Q: What surface of the target does the binder cover?

A: The target is a glyoxalase from Actinomycetes. The binder, a nanobody, covers a largely hydrophobic helical stretch and the neighbouring strands and loops, which carry several charged residues.

Q: Here is the target: MTTLYVLDIPEFDDLVRVARDTGYGIRSAGDYVEVTADGPLVLARDAVGARPAIWFAALTGGYSGRLVHLDEDELCLDEG

And the starting binder: QVQLVESGGGSVQAGGSLRLSCAASGNTRYIILLGWFRQAPGKEREGVAALDIGNGIIYYADSVKGRFTVSLDNAKNTVYLQMNSLKPEDTALYYCAAVVLVPARGGRRGHLVEYWGQGTQVTVSA

Predicted structure:
């Protein structure tokens, strides 16, 4: 189980929508939205539409698992 | 209201080193990320390296891993980019960026704002 804790702010609303449409689990938890995957969690920046610097702040809420990579194109977490 | 001032750019031969600085001033208390981006002529701006202030995680583009190092001087609100083993492909205008959290107030959700420096040129000759 891989979890990303996304700040519950408008800049990440499209990230949450894309995650839900991808089939990841979505659960509100206070100031955060928990995004969960059974296995790798992959989000493409183009699909999310995040602004360049804000994209790199996608992990500021934390995550469980292993950060495989984060670059201007993609965020990838796995179970490690 | 954050101002970012880059310095340290210049010309260097391949294999050389440069150190970029970005001093942040103004309302710096809510900066959650400081990073370096670059744009070569005819290309899209790309992320080079970033430091998440809240969790301490540092991100590097694959093309610069092992060659570039980002660091932060908390007392001066200054982020540095040490660039070693420079290649002609590193030639670009390098920008400092800050991501600032504006807290929720009066029923308004919190949000993020990007601030950008004006850039400093790095030119690497073969």
């Amino acid at each position: 189980m891989t979890t990303l804790y996304v700040l519950d702010i408008p800049e990440f609303d499209d990230l949450v929508r894309v995650a839900r449409d991808t089939g990841y689990g979505i659960r509100s938890a206070g100031d955060y939205v928990e995004v969960t995957a059974d296995g790798p969690l992959v989000l493409a920046r183009d699909a999310v539409g995040a602004r360049p610097a804000i994209w790199f702040a996608a992990l500021t809420g934390g995550y469980s698992g292993r950060l495989v990579h984060l670059d201007e194109d993609e965020l990838c977490l796995d179970e490690g | 209201q954050v101002q970012l001032v880059e310095s340290g750019g210049g010309s260097v031969q391949a294999g050389g080193s440069l150190r970029l600085s970005c001093a942040a001033s103004g309302n710096t208390r809510y900066i959650i990320l400081l990073g370096w981006f670059r744009q070569a002529p005819g290309k899209e701006r790309e992320g080079v390296a970033a430091l998440d202030i809240g969790n301490g995680i540092i991100y590097y583009a694959d093309s610069v891993k092992g060659r570039f190092t980002v660091s932060l001087d908390n007392a001066k609100n200054t982020v540095y980019l040490q660039m070693n083993s420079l290649k002609p492909e590193d030639t670009a205008l390098y920008y400092c960026a800050a991501v600032v959290l504006v807290p929720a107030r009066g029923g308004r959700r919190g949000h993020l704002v990007e601030y950008w420096g004006q850039g400093t040129q790095v030119t690497v000759s073969a």

How should I read your answers?

A: Every structure and verdict on binding is computed, not measured. Numbering runs sequentially along each chain, not by an antibody scheme. Each trial mutates the parent sequence, meaning the best binder so far.

Q: Does Glu114 to Tyr, in CDR3, sacrifice binding strength?

A: Yes, predicted strength falls sharply. Tyrosine keeps the hydrogen bonds to the backbone of target Ala53 and Ile54 but loses contact with target Arg51, whose positive charge probably suits glutamate. The binder's Val99 also loses its packing.

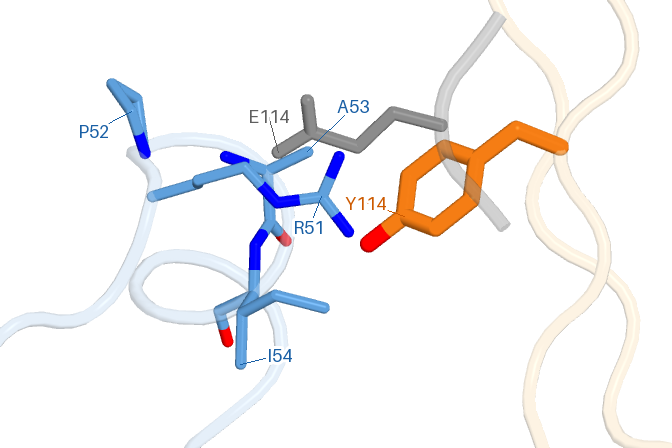
Glu114 to Tyr by target Arg51, Ala53 and Ile54, with the old side chain gray, the new orange and target residues blue. Dashes in these pictures mark polar contacts in a single prediction; the text follows the consensus of the predictions, so the two can differ.

Q: Would Glu114 to Trp disrupt binding?

A: Yes, severely, by prediction. The modelled pose is too uncertain to say what replaces glutamate's contacts.

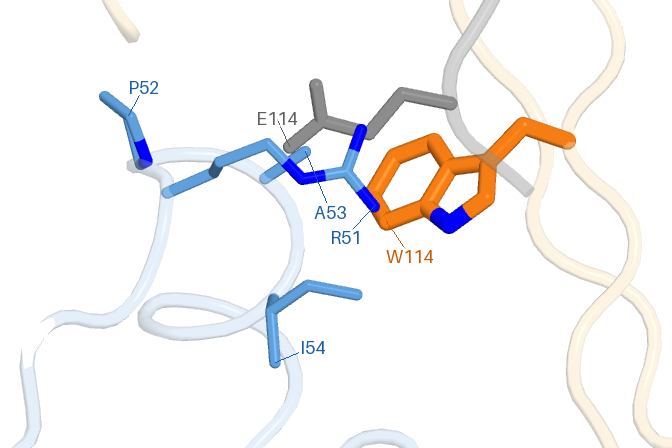
Glu114 to Trp by target Arg51, Ala53 and Ile54.

Q: Following Leu112 to Phe, in CDR3, how does the binder compare with the parent sequence?

A: It is predicted to bind better, and the mutation is kept. Phenylalanine retains leucine's contacts with target Ile9, Glu11, Phe12 and Ile54, and adds Leu7 and Ala57. The larger ring probably fills this hydrophobic patch more fully.

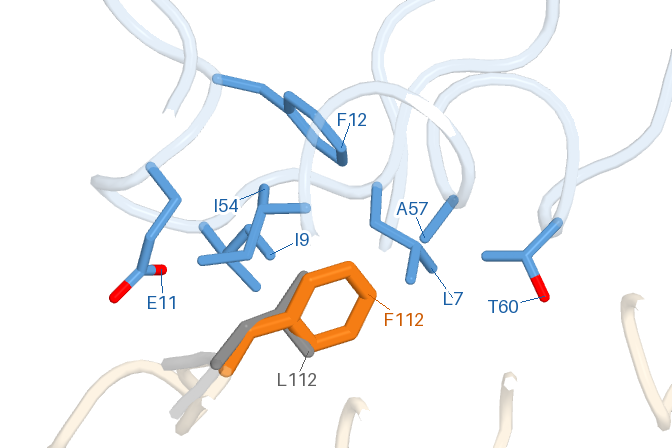
Leu112 to Phe among target Leu7, Ile9, Phe12, Ile54 and Ala57.

Q: Do Tyr59 to His, in CDR2, and His111 to Phe, in CDR3, make a better binder?

A: No, a far poorer one is predicted. Histidine keeps tyrosine's packing on target Phe56 and Leu70 but loses Leu59. Position 111 only grazes the target either way, while the binder's Arg109 loses target Asp8 and Ile9. Neither mutation can be blamed alone.

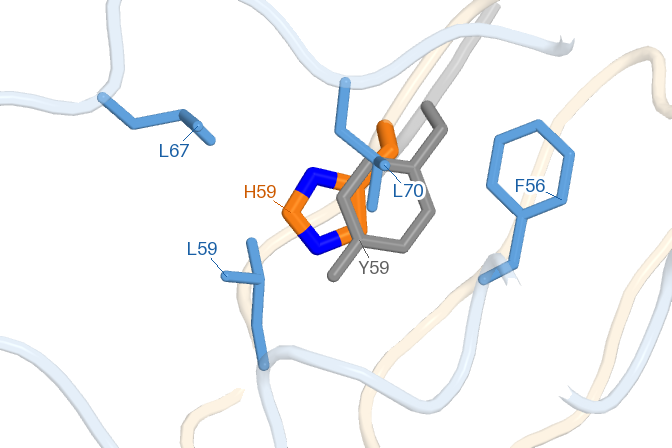
Tyr59 to His by target Phe56, Leu59 and Leu70.

Q: Does Gly110 to Phe, in CDR3, sacrifice strength?

A: No, predicted strength is preserved, and the parent sequence stays. Like glycine, the ring merely brushes target Ile9 and Pro10, so it probably buries little.

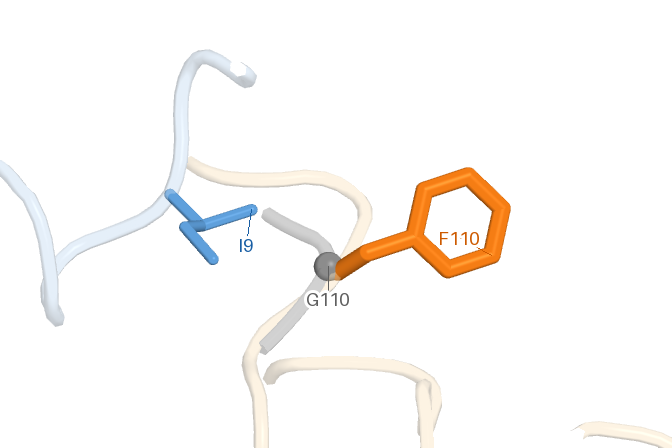
Gly110 to Phe near target Ile9.

Q: Would Asp52 to Asn, in CDR2, disrupt binding?

A: No, it enhances predicted binding and is carried forward. In the parent sequence, aspartate only rests against target Thr60, whereas asparagine hydrogen-bonds to it. A neutral amide may be easier to bury here than a charge.

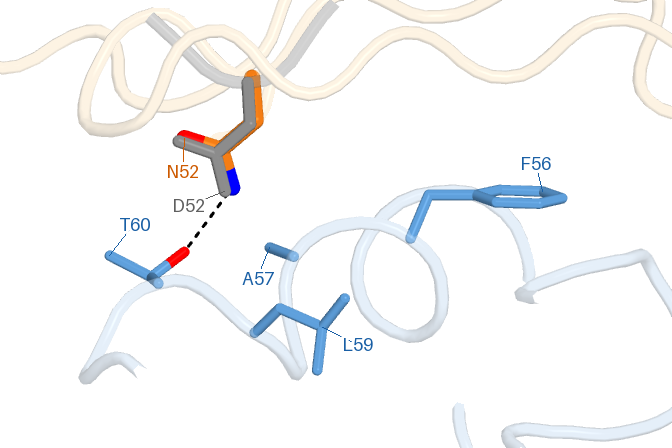
Asp52 to Asn by target Thr60.

Q: Following Glu114 to Ser, how does the binder compare?

A: It is expected to bind far worse. Serine makes no lasting contact, probably being too short to reach target Arg51 or the backbone of Ala53 and Ile54. The binder's Val99 and Trp116 lose packing too.

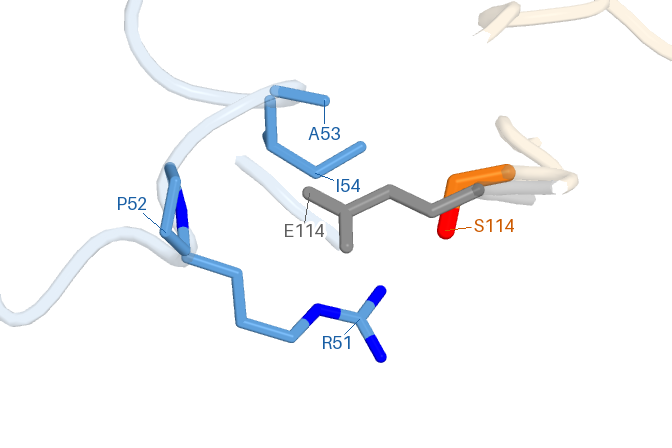
Glu114 to Ser by target Arg51, Ala53 and Ile54.

Q: Do Gly54 to Ile, in CDR2, and Arg105 to Thr, in CDR3, make a better binder?

A: Yes, by prediction, and both join the parent sequence. Isoleucine packs against target Thr60, where glycine had no stable contact, and the binder's Tyr59 gains a hydrogen bond to target Glu72. Position 105 has no stable contact before or after. The added packing is a plausible cause, but neither mutation is tested alone.

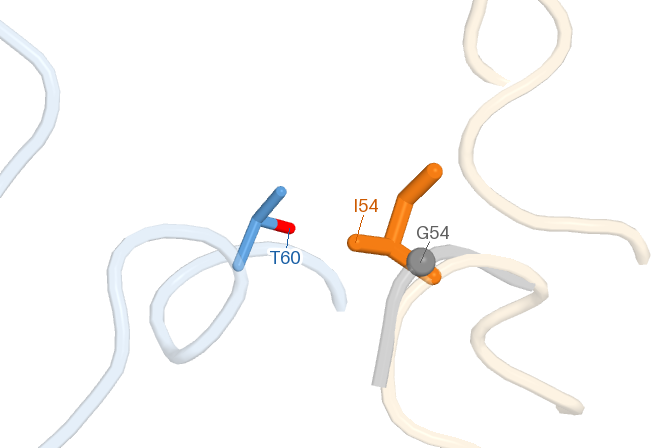
Gly54 to Ile by target Thr60.

Q: Do Tyr59 to Leu and Glu114 to Val sacrifice strength?

A: Yes, predicted strength drops. Leucine trades target Phe56, Asp71 and Glu72 for Leu70. Valine touches only target Ala53, losing the backbone hydrogen bonds and the salt bridge that glutamate makes with Arg51 in this parent sequence. Either loss could matter.

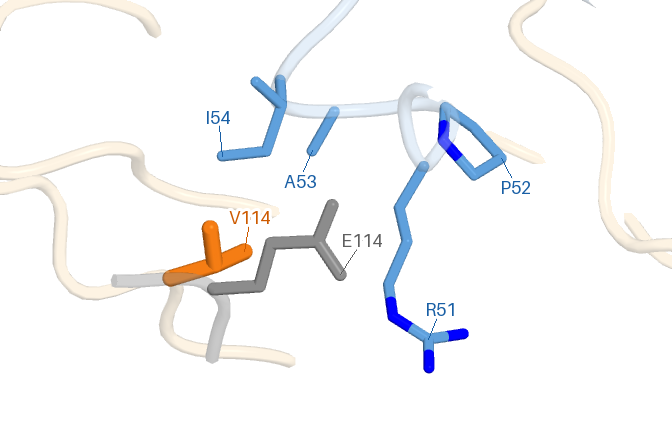
Glu114 to Val by target Arg51, Ala53 and Ile54.

Q: Would Ile57 to Phe, in CDR2, with Gly110 to Met disrupt binding?

A: No, modelled binding looks undisturbed, though neither is kept. Phenylalanine adds target Leu70 to isoleucine's contacts with Leu59 and Leu67, while methionine only skims the surface. The binder's Tyr59 loses its hydrogen bond, and Arg108 takes over target Asp8 from Arg109, so gains and losses may cancel.

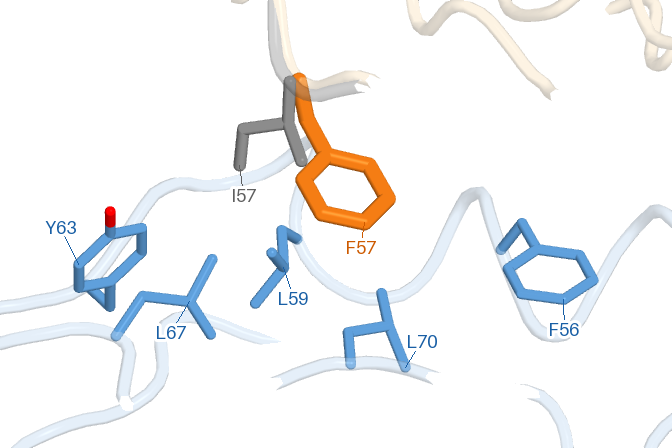
Ile57 to Phe by target Leu59, Leu67 and Leu70.

Q: Following Phe112 to Tyr and Glu114 to Pro, how does the binder compare?

A: It is predicted to bind worse. Tyrosine keeps nearly all of phenylalanine's contacts. Proline touches target Arg51 and Ile54 but forms neither the salt bridge nor the hydrogen bonds, making it the likelier cause, though the pairing leaves that unproven.

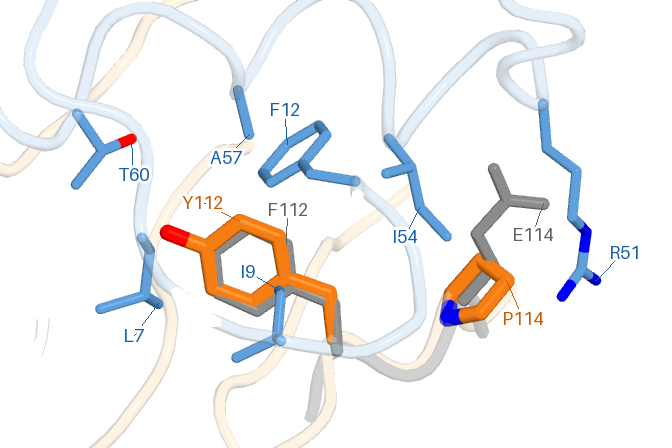
Phe112 to Tyr and Glu114 to Pro by target Ile9, Phe12, Arg51 and Ile54.

Q: Does Arg29 to Glu, in CDR1, make a better binder?

A: No, the two are on par in the predictions, and arginine stays. Neither residue holds a contact with the target, which probably explains why reversing the charge matters so little.

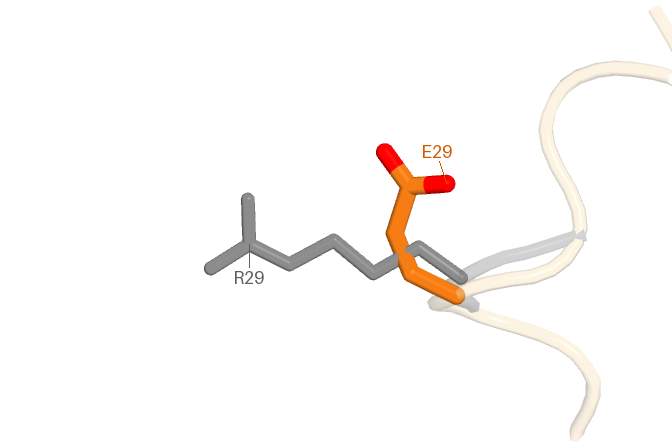
Arg29 to Glu, with no target residue close enough to draw.

Q: Does Glu114 to Trp sacrifice strength in the present parent sequence?

A: Yes, the predicted loss is large. Tryptophan touches only target Ala53, giving up the salt bridge and hydrogen bonds. The binder's framework Phe37 also loses target Pro52 and Phe56, suggesting that the bulky ring unsettles the wider interface.

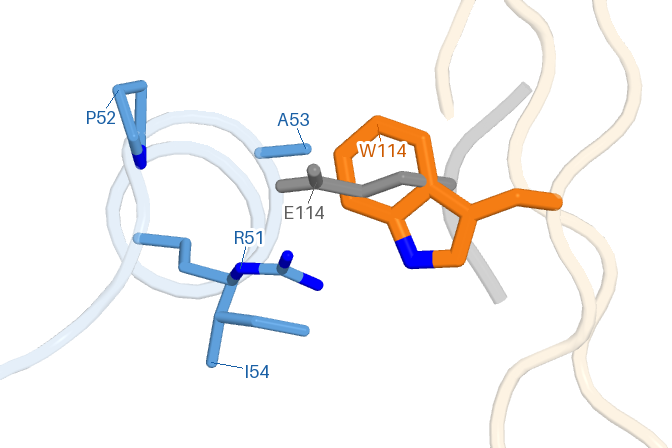
Glu114 to Trp by target Arg51, Pro52, Ala53 and Ile54.

Q: Would Ile57 to Trp with Tyr59 to Val disrupt binding?

A: Yes, predicted binding suffers greatly. Tryptophan keeps target Leu59 but leaves Leu67 for Gly62 and Tyr63. Valine touches only target Leu70, giving up tyrosine's contacts with Phe56, Asp71 and Glu72. Losing that ring may be costly, but the two effects cannot be separated.

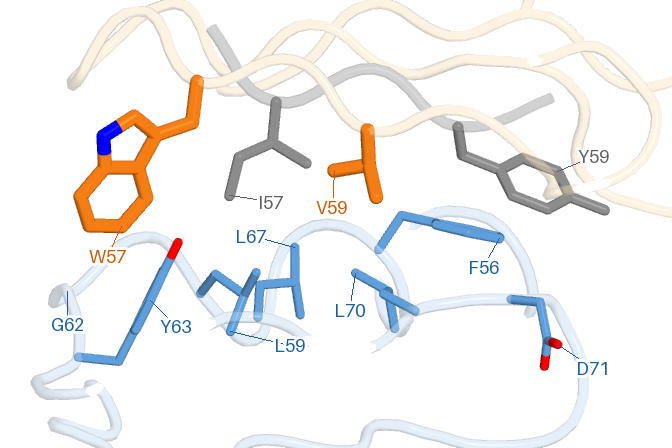
Ile57 to Trp and Tyr59 to Val by target Phe56, Leu59, Tyr63 and Leu70.

Q: Following Leu33 to Ile, in CDR1, and Tyr59 to Trp, how does the binder compare?

A: It is expected to bind worse. Isoleucine keeps leucine's packing on target Phe56 and Ala57. Tryptophan touches the same residues as tyrosine but lacks the hydrogen bond to target Glu72. The binder's Glu114 also loses its hydrogen bonds, so the pair may shift how the binder sits.

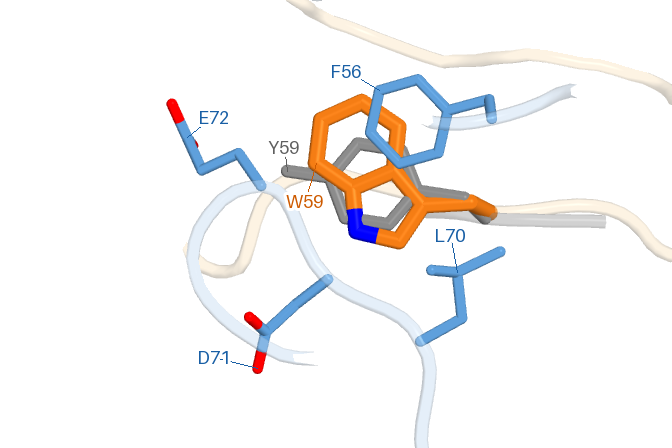
Tyr59 to Trp by target Phe56, Asp71 and Glu72.

Q: Does Val100 to Thr, in CDR3, make a better binder?

A: No, they are predicted to be on par, and valine stays. Neither side chain engages the target steadily. The binder's Tyr59 loses its hydrogen bond to target Glu72 at no evident cost, so that bond alone may count for little.

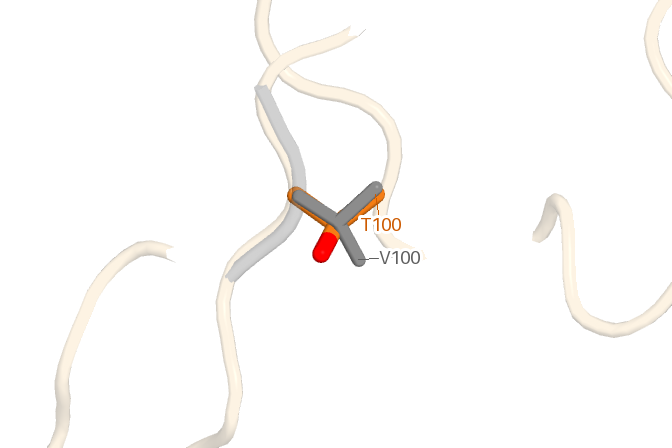
Val100 to Thr, with no target residue close enough to draw.

Q: Which design is best overall?

A: The one carrying Asp52 to Asn, Gly54 to Ile, Arg105 to Thr and Leu112 to Phe. It is predicted to bind far better than the starting binder, with a confidently modelled interface.

Its sequence is: QVQLVESGGGSVQAGGSLRLSCAASGNTRYIILLGWFRQAPGKEREGVAALNIINGIIYYADSVKGRFTVSLDNAKNTVYLQMNSLKPEDTALYYCAAVVLVPATGGRRGHFVEYWGQGTQVTVSA

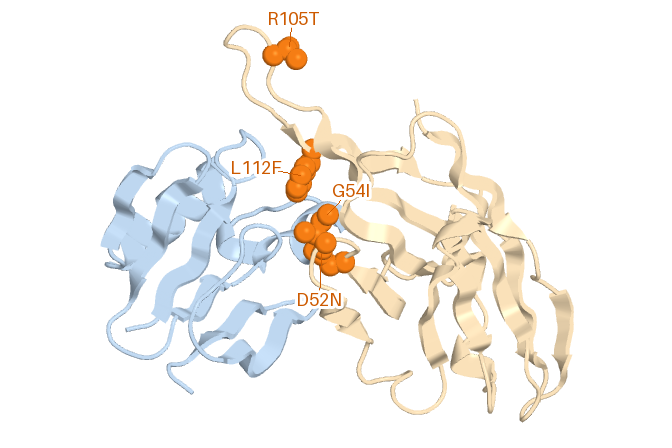
The final complex, with the target pale blue, the binder pale orange and side chains that differ from the start as orange spheres.

Q: What does this target want from a binder?

A: The predictions favor glutamate at binder position 114, pairing with target Arg51 and hydrogen-bonding to the backbone of Ala53 and Ile54. They favor phenylalanine at 112 for the hydrophobic patch, and tyrosine at 59 against target Phe56. Beside target Thr60, they prefer neutral asparagine at 52 and, less certainly, isoleucine at 54.

The binder's Leu33, Phe37 and Val99 supply hydrophobic packing on the helical stretch, and Arg109 pairs with target Asp8 and Asp13, though none is tested alone. The mutations tried at binder positions 29, 100 and 110 offer no predicted gain. Avoid replacing Glu114 or Tyr59: every design that does so has weaker predicted binding, although Tyr59 only ever changes alongside another residue.